Mutating a minibinder against Streptosporangiales MutT

The target is a MutT protein from Streptosporangiales, annotated as a DNA mismatch repair protein; the sequence used may be one domain of it. The site combines exposed strands, their neighbouring loops and the amino terminus. The binder has 68 residues and meets it with two helices and a carboxy-terminal loop.

Target sequence: MTRHFTASAVILADDHVLLLNSAKGDGWIYPGGHVEPGEDLAQAALREVREEVGLRVELIAERRFSHPRIEEVLLPFTIMDVAVSDNRIGRHRHLDAVYAARPLTTNVVLDAAEAQGYRWVPVDEVASLPVPAELPDLIAAVAEYAASITS

Starting binder: NAKKRQIKMLKALEKEIADLKKKLYKLRKNPKGGEDEEKIEDAEEQLKDAQQDYQVVLKGKGPPRIFN

Here is the predicted structure of the unmutated complex.
Amino acid sequence: MTRHFTASAVILADDHVLLLNSAKGDGWIYPGGHVEPGEDLAQAALREVREEVGLRVELIAERRFSHPRIEEVLLPFTIMDVAVSDNRIGRHRHLDAVYAARPLTTNVVLDAAEAQGYRWVPVDEVASLPVPAELPDLIAAVAEYAASITS
Amino acid sequence: NAKKRQIKMLKALEKEIADLKKKLYKLRKNPKGGEDEEKIEDAEEQLKDAQQDYQVVLKGKGPPRIFN
């Protein structure tokens, strides 16, 4: 089966997460998309956020290794192998690299081809929206991780 | 409206599952070497994923992940 790398951002501000309502209005999820040739995972996450919601963000990640001959790529919170449905290329799987992030700018500008709306949702209210089954627990875990390394 | 969205998703998944089963039946009936073996494995995984999404939607646990 085809597996595509994607990079995504759980963008957190004041105990709220930025979620997008799909172009068809059938569910909410964080911004993200395919990694393109020549990008690493962190670069793809930043580009997708800029393209989909028009924000500059800072990725929140621990650095674990440093060496003069190595440039460390910031690690995502996790990489998940998830089933996805896509009308253009059919059913496949994403290796989704999920980054914790915080906004550096505040003016959301949606790409209407990707989403019909956005909402800053309290982390503890994510389960009240039509979201993939794992999303409330995933976002809560990312928020806890982000808090643990920024205090 | 949530129930109407659920029913619509279930119907779409039922059709996808039926189509995958037909595809597998054809591939298994007339295998053409390694290329068909890979297509069989791909379709089997797609069927498993569609059936899992069907159960999640049926139980009211949320929509599947949809891109684009």
């Amino acid at each position: 089966m085809t597996r595509h790398f994607t990079a995504s951002a759980v963008i957190l501000a004041d105990d709220h997460v930025l979620l997008l309502n799909s172009a068809k209005g059938d569910g909410w999820i964080y911004p993200g998309g395919h990694v393109e040739p020549g990008e690493d995972l962190a670069q793809a996450a930043l580009r997708e956020v800029r393209e989909e919601v028009g924000l500059r963000v800072e990725l929140i990640a621990e650095r674990r290794f440093s060496h003069p001959r190595i440039e460390e790529v910031l690690l995502p919170f996790t990489i998940m192998d998830v089933a996805v449905s896509d009308n253009r290329i059919g059913r496949h799987r994403h290796l989704d690299a999920v980054y914790a992030a915080r906004p550096l700018t505040t003016n959301v500008v949606l790409d209407a081809a990707e989403a019909q709306g956005y909402r800053w949702v309290p982390v503890d209210e994510v389960a009240s929206l039509p979201v993939p089954a794992e999303l409330p627990d995933l976002i809560a875990a990312v928020a806890e991780y982000a808090a643990s390394i920024t205090s | 409206n949530a129930k109407k969205r659920q029913i619509k998703m279930l119907k779409a998944l039922e059709k996808e599952i039926a189509d995958l089963k037909k595809k597998l039946y054809k591939l298994r009936k007339n295998p053409k070497g390694g290329e068909d073996e890979e297509k069989i494995e791909d379709a089997e995984e797609q069927l498993k994923d569609a059936q899992q999404d069907y159960q999640v939607v049926l139980k009211g646990k949320g929509p599947p992940r949809i891109f684009n």

Every structure and outcome here reflects a prediction model's reading of the interface, and none is measured in a laboratory. All mutations are in the binder, and each variant is built on and compared with the template, the best design so far.

At the start, binder Glu16 on the first helix and Asp53 on the second form salt bridges with target Arg91, while Glu45 and Asp49 pair with nearby target arginines. In the binder's loop, Arg65 and Phe67 make backbone hydrogen bonds with target Ser85, and Pro63 rests on target Pro130 and Val131.

Variant 1. p.Leu13Phe comes out behind in the prediction. Leu13, on the first helix, only grazes target Arg91, and the larger aromatic ring does no more than that. The contacts do not explain the drop, and the template keeps leucine.

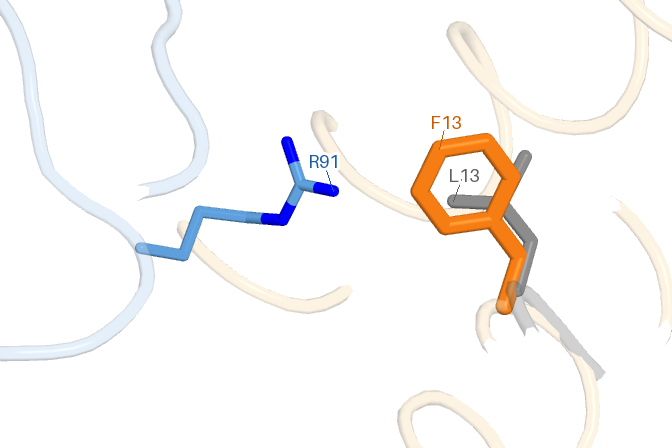
p.Leu13Phe beside target Arg91, with the old side chain in gray, the new one in orange and the target in blue. Only one of the repeated predictions is pictured each time, with dashes for its possible hydrogen bonds; the text goes by what most predictions agree on, which may be fewer bonds.

Variant 2. p.Glu16Trp + p.Asp53Trp + p.Phe67Val falls far behind, and the model cannot place the binder reliably. In the template, both acids pair with target Arg91, and Phe67 lies against target Val84 and His94. Tryptophan cannot replace a salt bridge and valine offers less packing surface, but the effects cannot be separated.

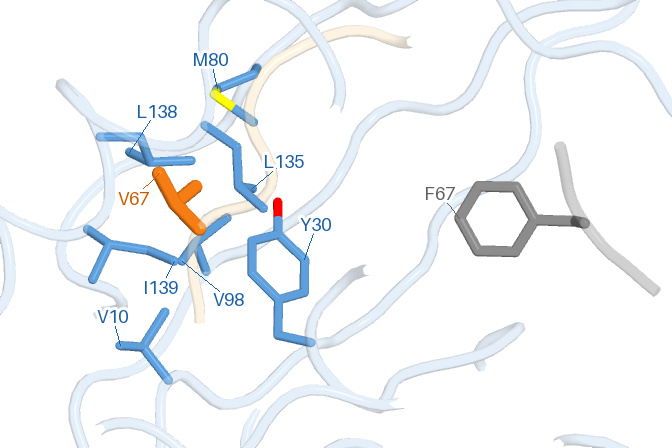
p.Phe67Val overlaid on the template's pose, with target residues including Tyr30, Met80 and Val98.

Variant 3. With p.Glu16Trp + p.Arg65Met, the prediction is far behind and the binding mode uncertain. Besides the Glu16 salt bridge, this removes the binder loop's best-connected side chain. Arg65 packs against target Ile29, Val82 and Pro132, hydrogen-bonds to Tyr30, and pairs with Asp96 and Glu134. Methionine could imitate its hydrocarbon stem but not its charged tip. Either mutation may be responsible.

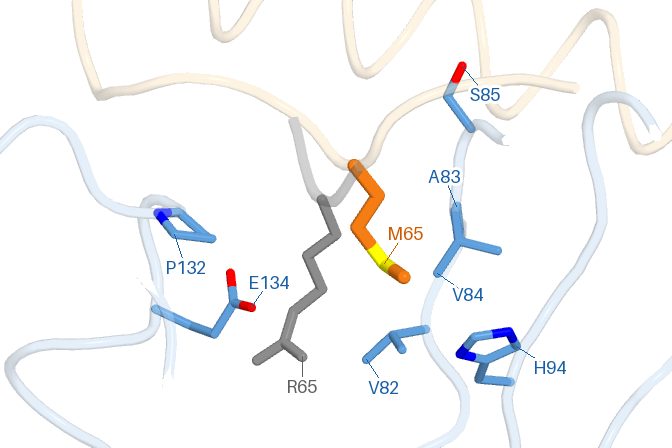
p.Arg65Met overlaid on the template's pose, near target Val82, Ser85, Pro132 and Glu134.

Variant 4. p.Gln46Leu + p.Ile66Leu comes out about level. On the second helix, Leu46 keeps glutamine's packing against target Met1 and Arg91 but cannot hydrogen-bond to the Arg91 backbone. In the loop, Leu66 settles onto target Asp26, which isoleucine only brushes. Binder Glu16 gains a hydrogen bond to target Ser85, and Phe67 reaches target Asp86 and Asn87. Gains and losses may cancel, and neither mutation is kept.

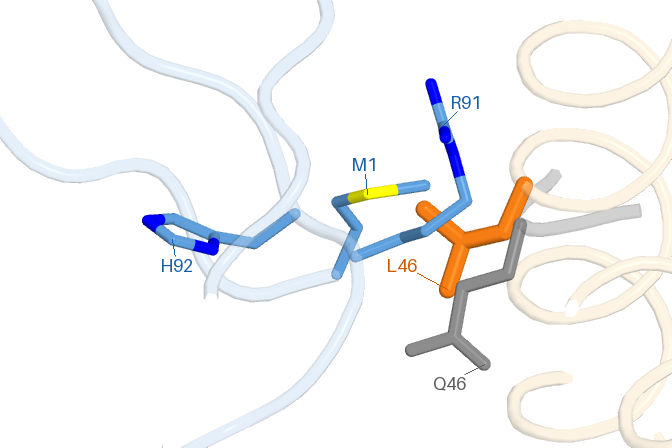
p.Gln46Leu with target Met1, Arg91 and His92.

Variant 5. p.Phe67Ile comes out ahead in the prediction. Isoleucine preserves the packing against target Val84 and His94 and the backbone bond to Ser85, and adds contact with Asp86. Binder Met9 also comes to lie against target Asp26. A beta-branched side chain favors an extended backbone, which may suit a segment running alongside a target strand. Ile67 enters the template.

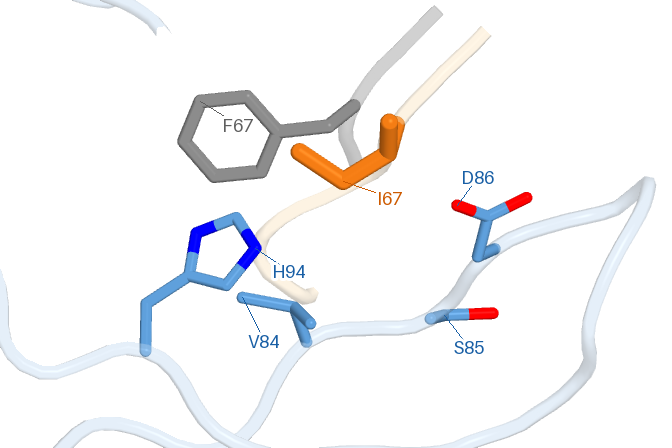
p.Phe67Ile with target Val84, Ser85, Asp86 and His94.

Variant 6. p.Leu13Ile + p.Glu16Trp + p.Glu45Gln lands far behind, with no dependable placement. Leu13 has little contact to lose, but Glu16 pairs with target Arg91, and Glu45, which lies against target Met1, pairs with Arg3. Neutralizing both acids plausibly weakens the match to this basic surface. Every variant carrying Trp16 has fared this badly, though always with other mutations present.

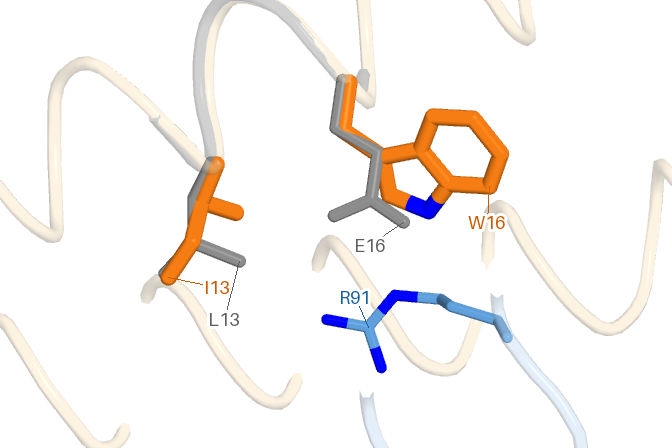
p.Glu16Trp and p.Leu13Ile overlaid on the template's pose, beside target Arg91.

Variant 7. The prediction puts p.Gln46Met + p.Pro63Ile ahead. Met46 gives up the hydrogen bond to the backbone of target Arg91 but still packs against that residue and Met1. Ile63 extends proline's contact with target Pro130 and Val131 to Pro132, and forms a backbone hydrogen bond with Val131. Unlike proline, isoleucine has an amide hydrogen to donate, which may allow that bond. Binder Arg65 also gains packing against target Val84. The new contacts suggest a role for position 63, but neither mutation is tested alone. Both join the template.

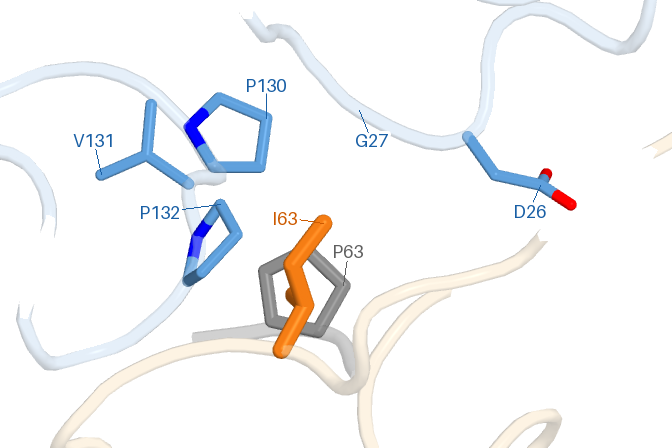
p.Pro63Ile with target Asp26, Gly27, Pro130, Val131 and Pro132.

Variant 8. p.Ala2Tyr + p.Ala12Lys + p.Glu41Ala leaves the prediction essentially unchanged. Positions 2 and 41 make no lasting contact before or after. Lys12 reaches from the first helix to hydrogen-bond with target Asn87, which alanine cannot do, but binder Asn68 switches from Asn87 to Asp86. Binder Ile67 loses target His94, while Glu45 gains a salt bridge with target Arg93. This looks like an exchange of contacts, and the template stays.

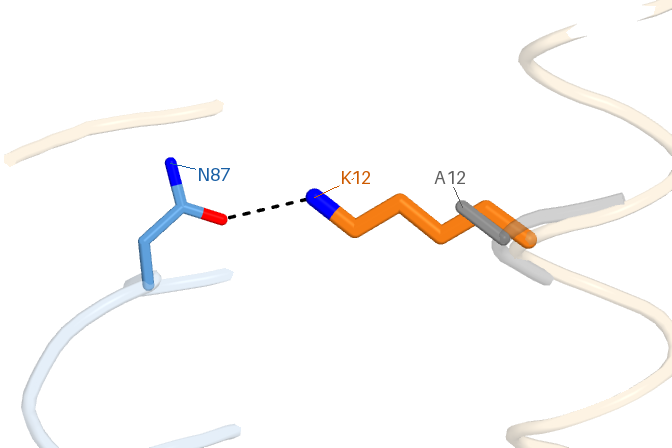
p.Ala12Lys with target Asn87.

Variant 9. p.Asp53Tyr + p.Ile63Arg drops far behind, and its position on the target is unresolved. Tyrosine removes a negative charge facing target Arg91. Arginine puts a positive one where isoleucine covers the nonpolar target stretch from Pro130 to Pro132. Either mismatch could account for the result.

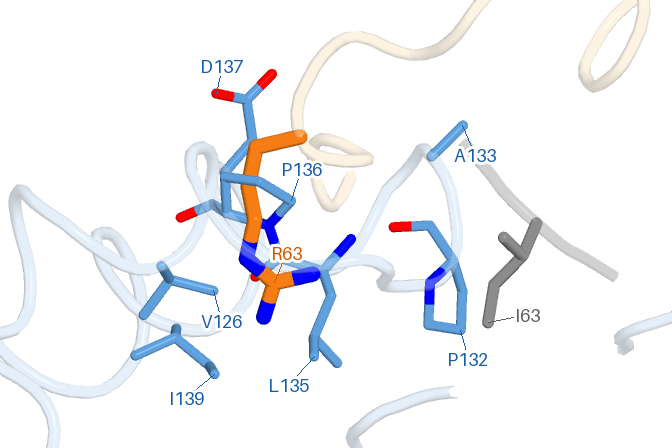
p.Ile63Arg overlaid on the template's pose, with target residues including Pro132, Ala133 and Leu135.

Variant 10. p.Met9Pro + p.Glu16Lys + p.Ile66Phe also comes out far behind, without a trustworthy pose. In the template, Met9 lightly touches target Asp26, and Ile66 skims Ser85 and Asn87. Proline may disrupt the first helix, and Lys16 would face target Arg91 with a like charge. The cost of the bulkier ring at 66 cannot be read against these changes.

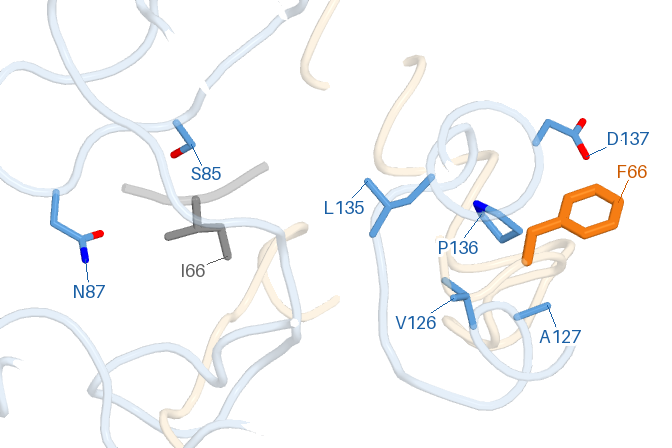
p.Ile66Phe overlaid on the template's pose, with target residues including Ser85 and Asn87.

Variant 11. For p.Asp53Val + p.Ile67Val, the prediction is far behind and no convincing complex emerges. Val53 cannot pair with target Arg91 and is a poor helix former. Val67 is shorter than the isoleucine that spans target Val84, Asp86 and His94, so beta branching alone may be insufficient there. Val67 appears only alongside loss of Asp53, however, so its own effect is unknown.

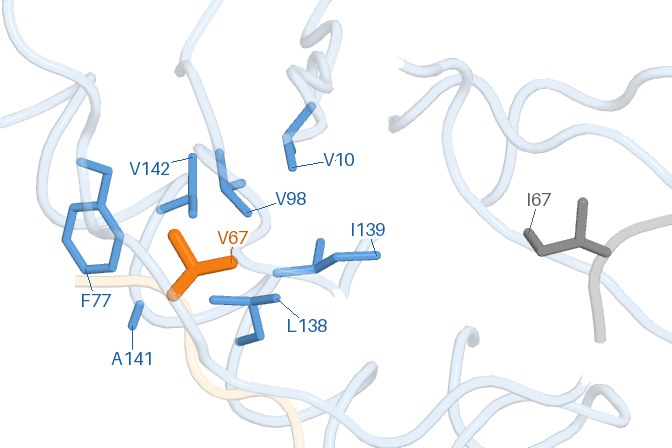
p.Ile67Val overlaid on the template's pose, with target residues including Val10, Phe77 and Val98.

Variant 12. p.Asp49Glu comes out far behind in the prediction. Glutamate, like aspartate, packs against target Ala83 and forms a salt bridge with Arg93. The differences are nearby: binder Glu45 moves from target Arg3 to Arg93, and binder Ala50 loses its contact with target Arg91. The extra methylene may shift how the second helix sits, suggesting that length matters here as well as charge. Asp49 stays.

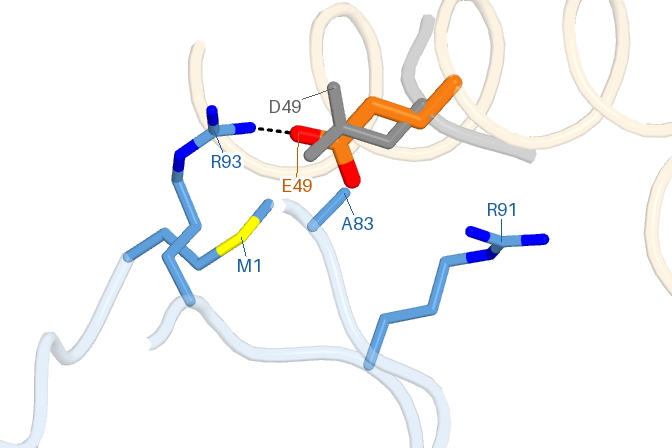
p.Asp49Glu with target Met1, Ala83, Arg91 and Arg93.

Variant 13. p.Ala2Tyr + p.Ala12Lys finishes roughly even with the template. As in variant 8, Tyr2 finds no steady partner, and Lys12 bonds to target Asn87 while binder Asn68 lets go of it. Binder Ile67 again loses target His94, and Glu45 gains Arg93. Keeping Glu41 thus makes little difference, and the pair is not adopted.

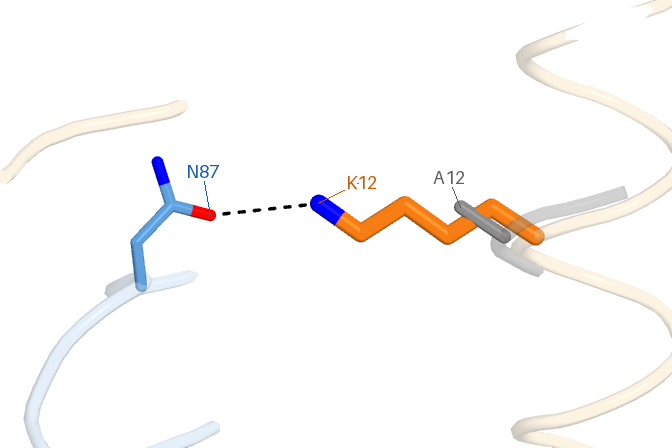
p.Ala12Lys beside target Asn87.

Variant 14. p.Ala2Tyr + p.Arg5Ile + p.Ala12Lys moves ahead in the prediction. Arg5 packs against target Pro130, whereas Ile5 contacts both Pro130 and Asp26. Tyr2 now lies on target Leu129 and Pro130, and Lys12 bonds to Asn87. Binder Lys8 gains packing and a salt bridge with target Asp26, and Glu16 a hydrogen bond to target Ser85. Only p.Arg5Ile separates this from variant 13, so it makes the difference in this background. A compact nonpolar side chain may let the first helix settle closer and bring its neighbours into contact. All three mutations are carried forward.

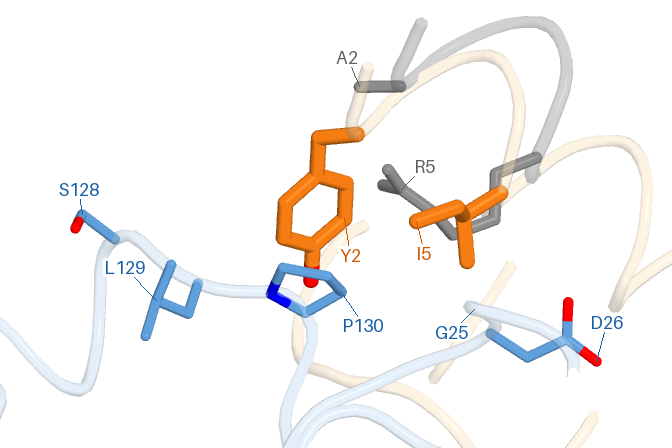
p.Arg5Ile and p.Ala2Tyr with target Gly25, Asp26, Ser128, Leu129 and Pro130.

Variant 15. p.Ile5Leu + p.Glu45Arg + p.Ile63Asn trails far behind. Leu5 keeps isoleucine's partners. Arg45 still packs against target Met1 but loses the salt bridge to Arg3, which it may now repel. Asn63 keeps the backbone bond to target Val131 and adds a bond to the Asp26 backbone, yet its packing shrinks to Pro130. The first helix also loses contacts with target Leu129, Asp26 and Ser85. New loop contacts from binder Ile66 and Asn68 evidently do not compensate, though no single mutation can be blamed.

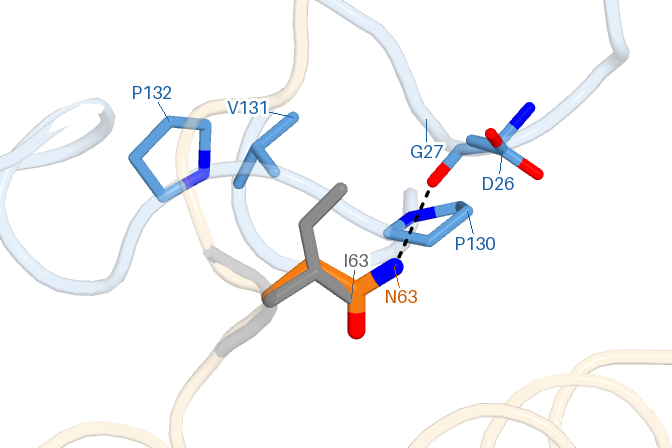
p.Ile63Asn with target Asp26, Gly27, Pro130, Val131 and Pro132.

Variant 16. The prediction places p.Lys12Met + p.Glu16Asp far behind. Met12 loses the hydrogen bond to target Asn87 and just brushes Ser85. Asp16 still touches target Arg91 but forms neither the salt bridge nor the bond to Ser85, probably because it is too short. Binder Tyr2, Glu45 and Met46 lose some packing too, while Asp42 gains contact with target Met1. The two mutations' shares are unknown, and neither is kept.

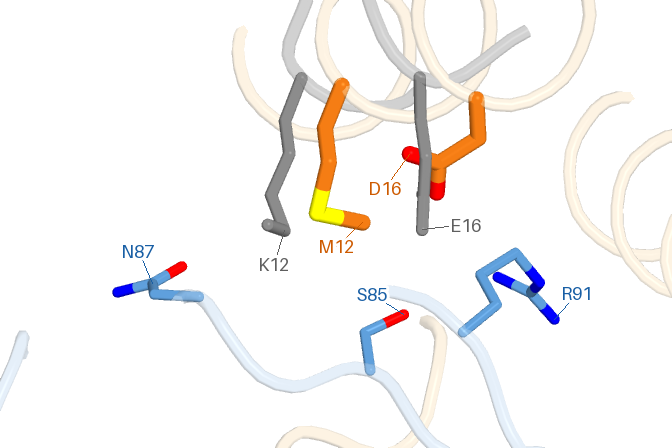
p.Glu16Asp and p.Lys12Met with target Ser85, Asn87 and Arg91.

The best design is variant 14, which carries p.Ala2Tyr + p.Arg5Ile + p.Ala12Lys + p.Gln46Met + p.Pro63Ile + p.Phe67Ile. It comes out far ahead of the starting binder in the prediction, with a confidently modelled interface.

Final binder: NYKKIQIKMLKKLEKEIADLKKKLYKLRKNPKGGEDEEKIEDAEEMLKDAQQDYQVVLKGKGIPRIIN

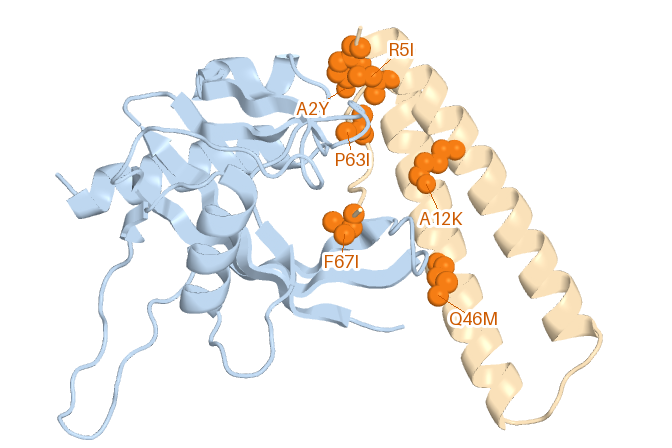
The final complex, with the target in pale blue, the binder in pale orange and the side chains that differ from the start as orange spheres.

For this target, the predictions favor acids facing the arginine-rich surface: binder Glu16 and Asp53 at target Arg91, Glu45 at Arg3, and Asp49 at Arg93. Length appears to matter, most directly at 49. In the binder's loop, they favor Ile63 on the target's Pro130 to Pro132 stretch, Arg65 reaching target Asp96 and Glu134, and Ile67 against target Val84 and His94, all held by backbone hydrogen bonds. On the first helix, they favor Ile5 near target Pro130, accompanied by Tyr2, with Lys8 and Lys12 meeting target Asp26 and Asn87. Methionine is accommodated at 46, against target Met1 and Arg91.

The predictions argue directly against Glu49 and, less strongly, Phe13. They also disfavor neutralizing or reversing the interface acids, shortening Glu16, replacing Arg65, and putting polar or charged side chains at 63, although that evidence comes from mutations made in combination.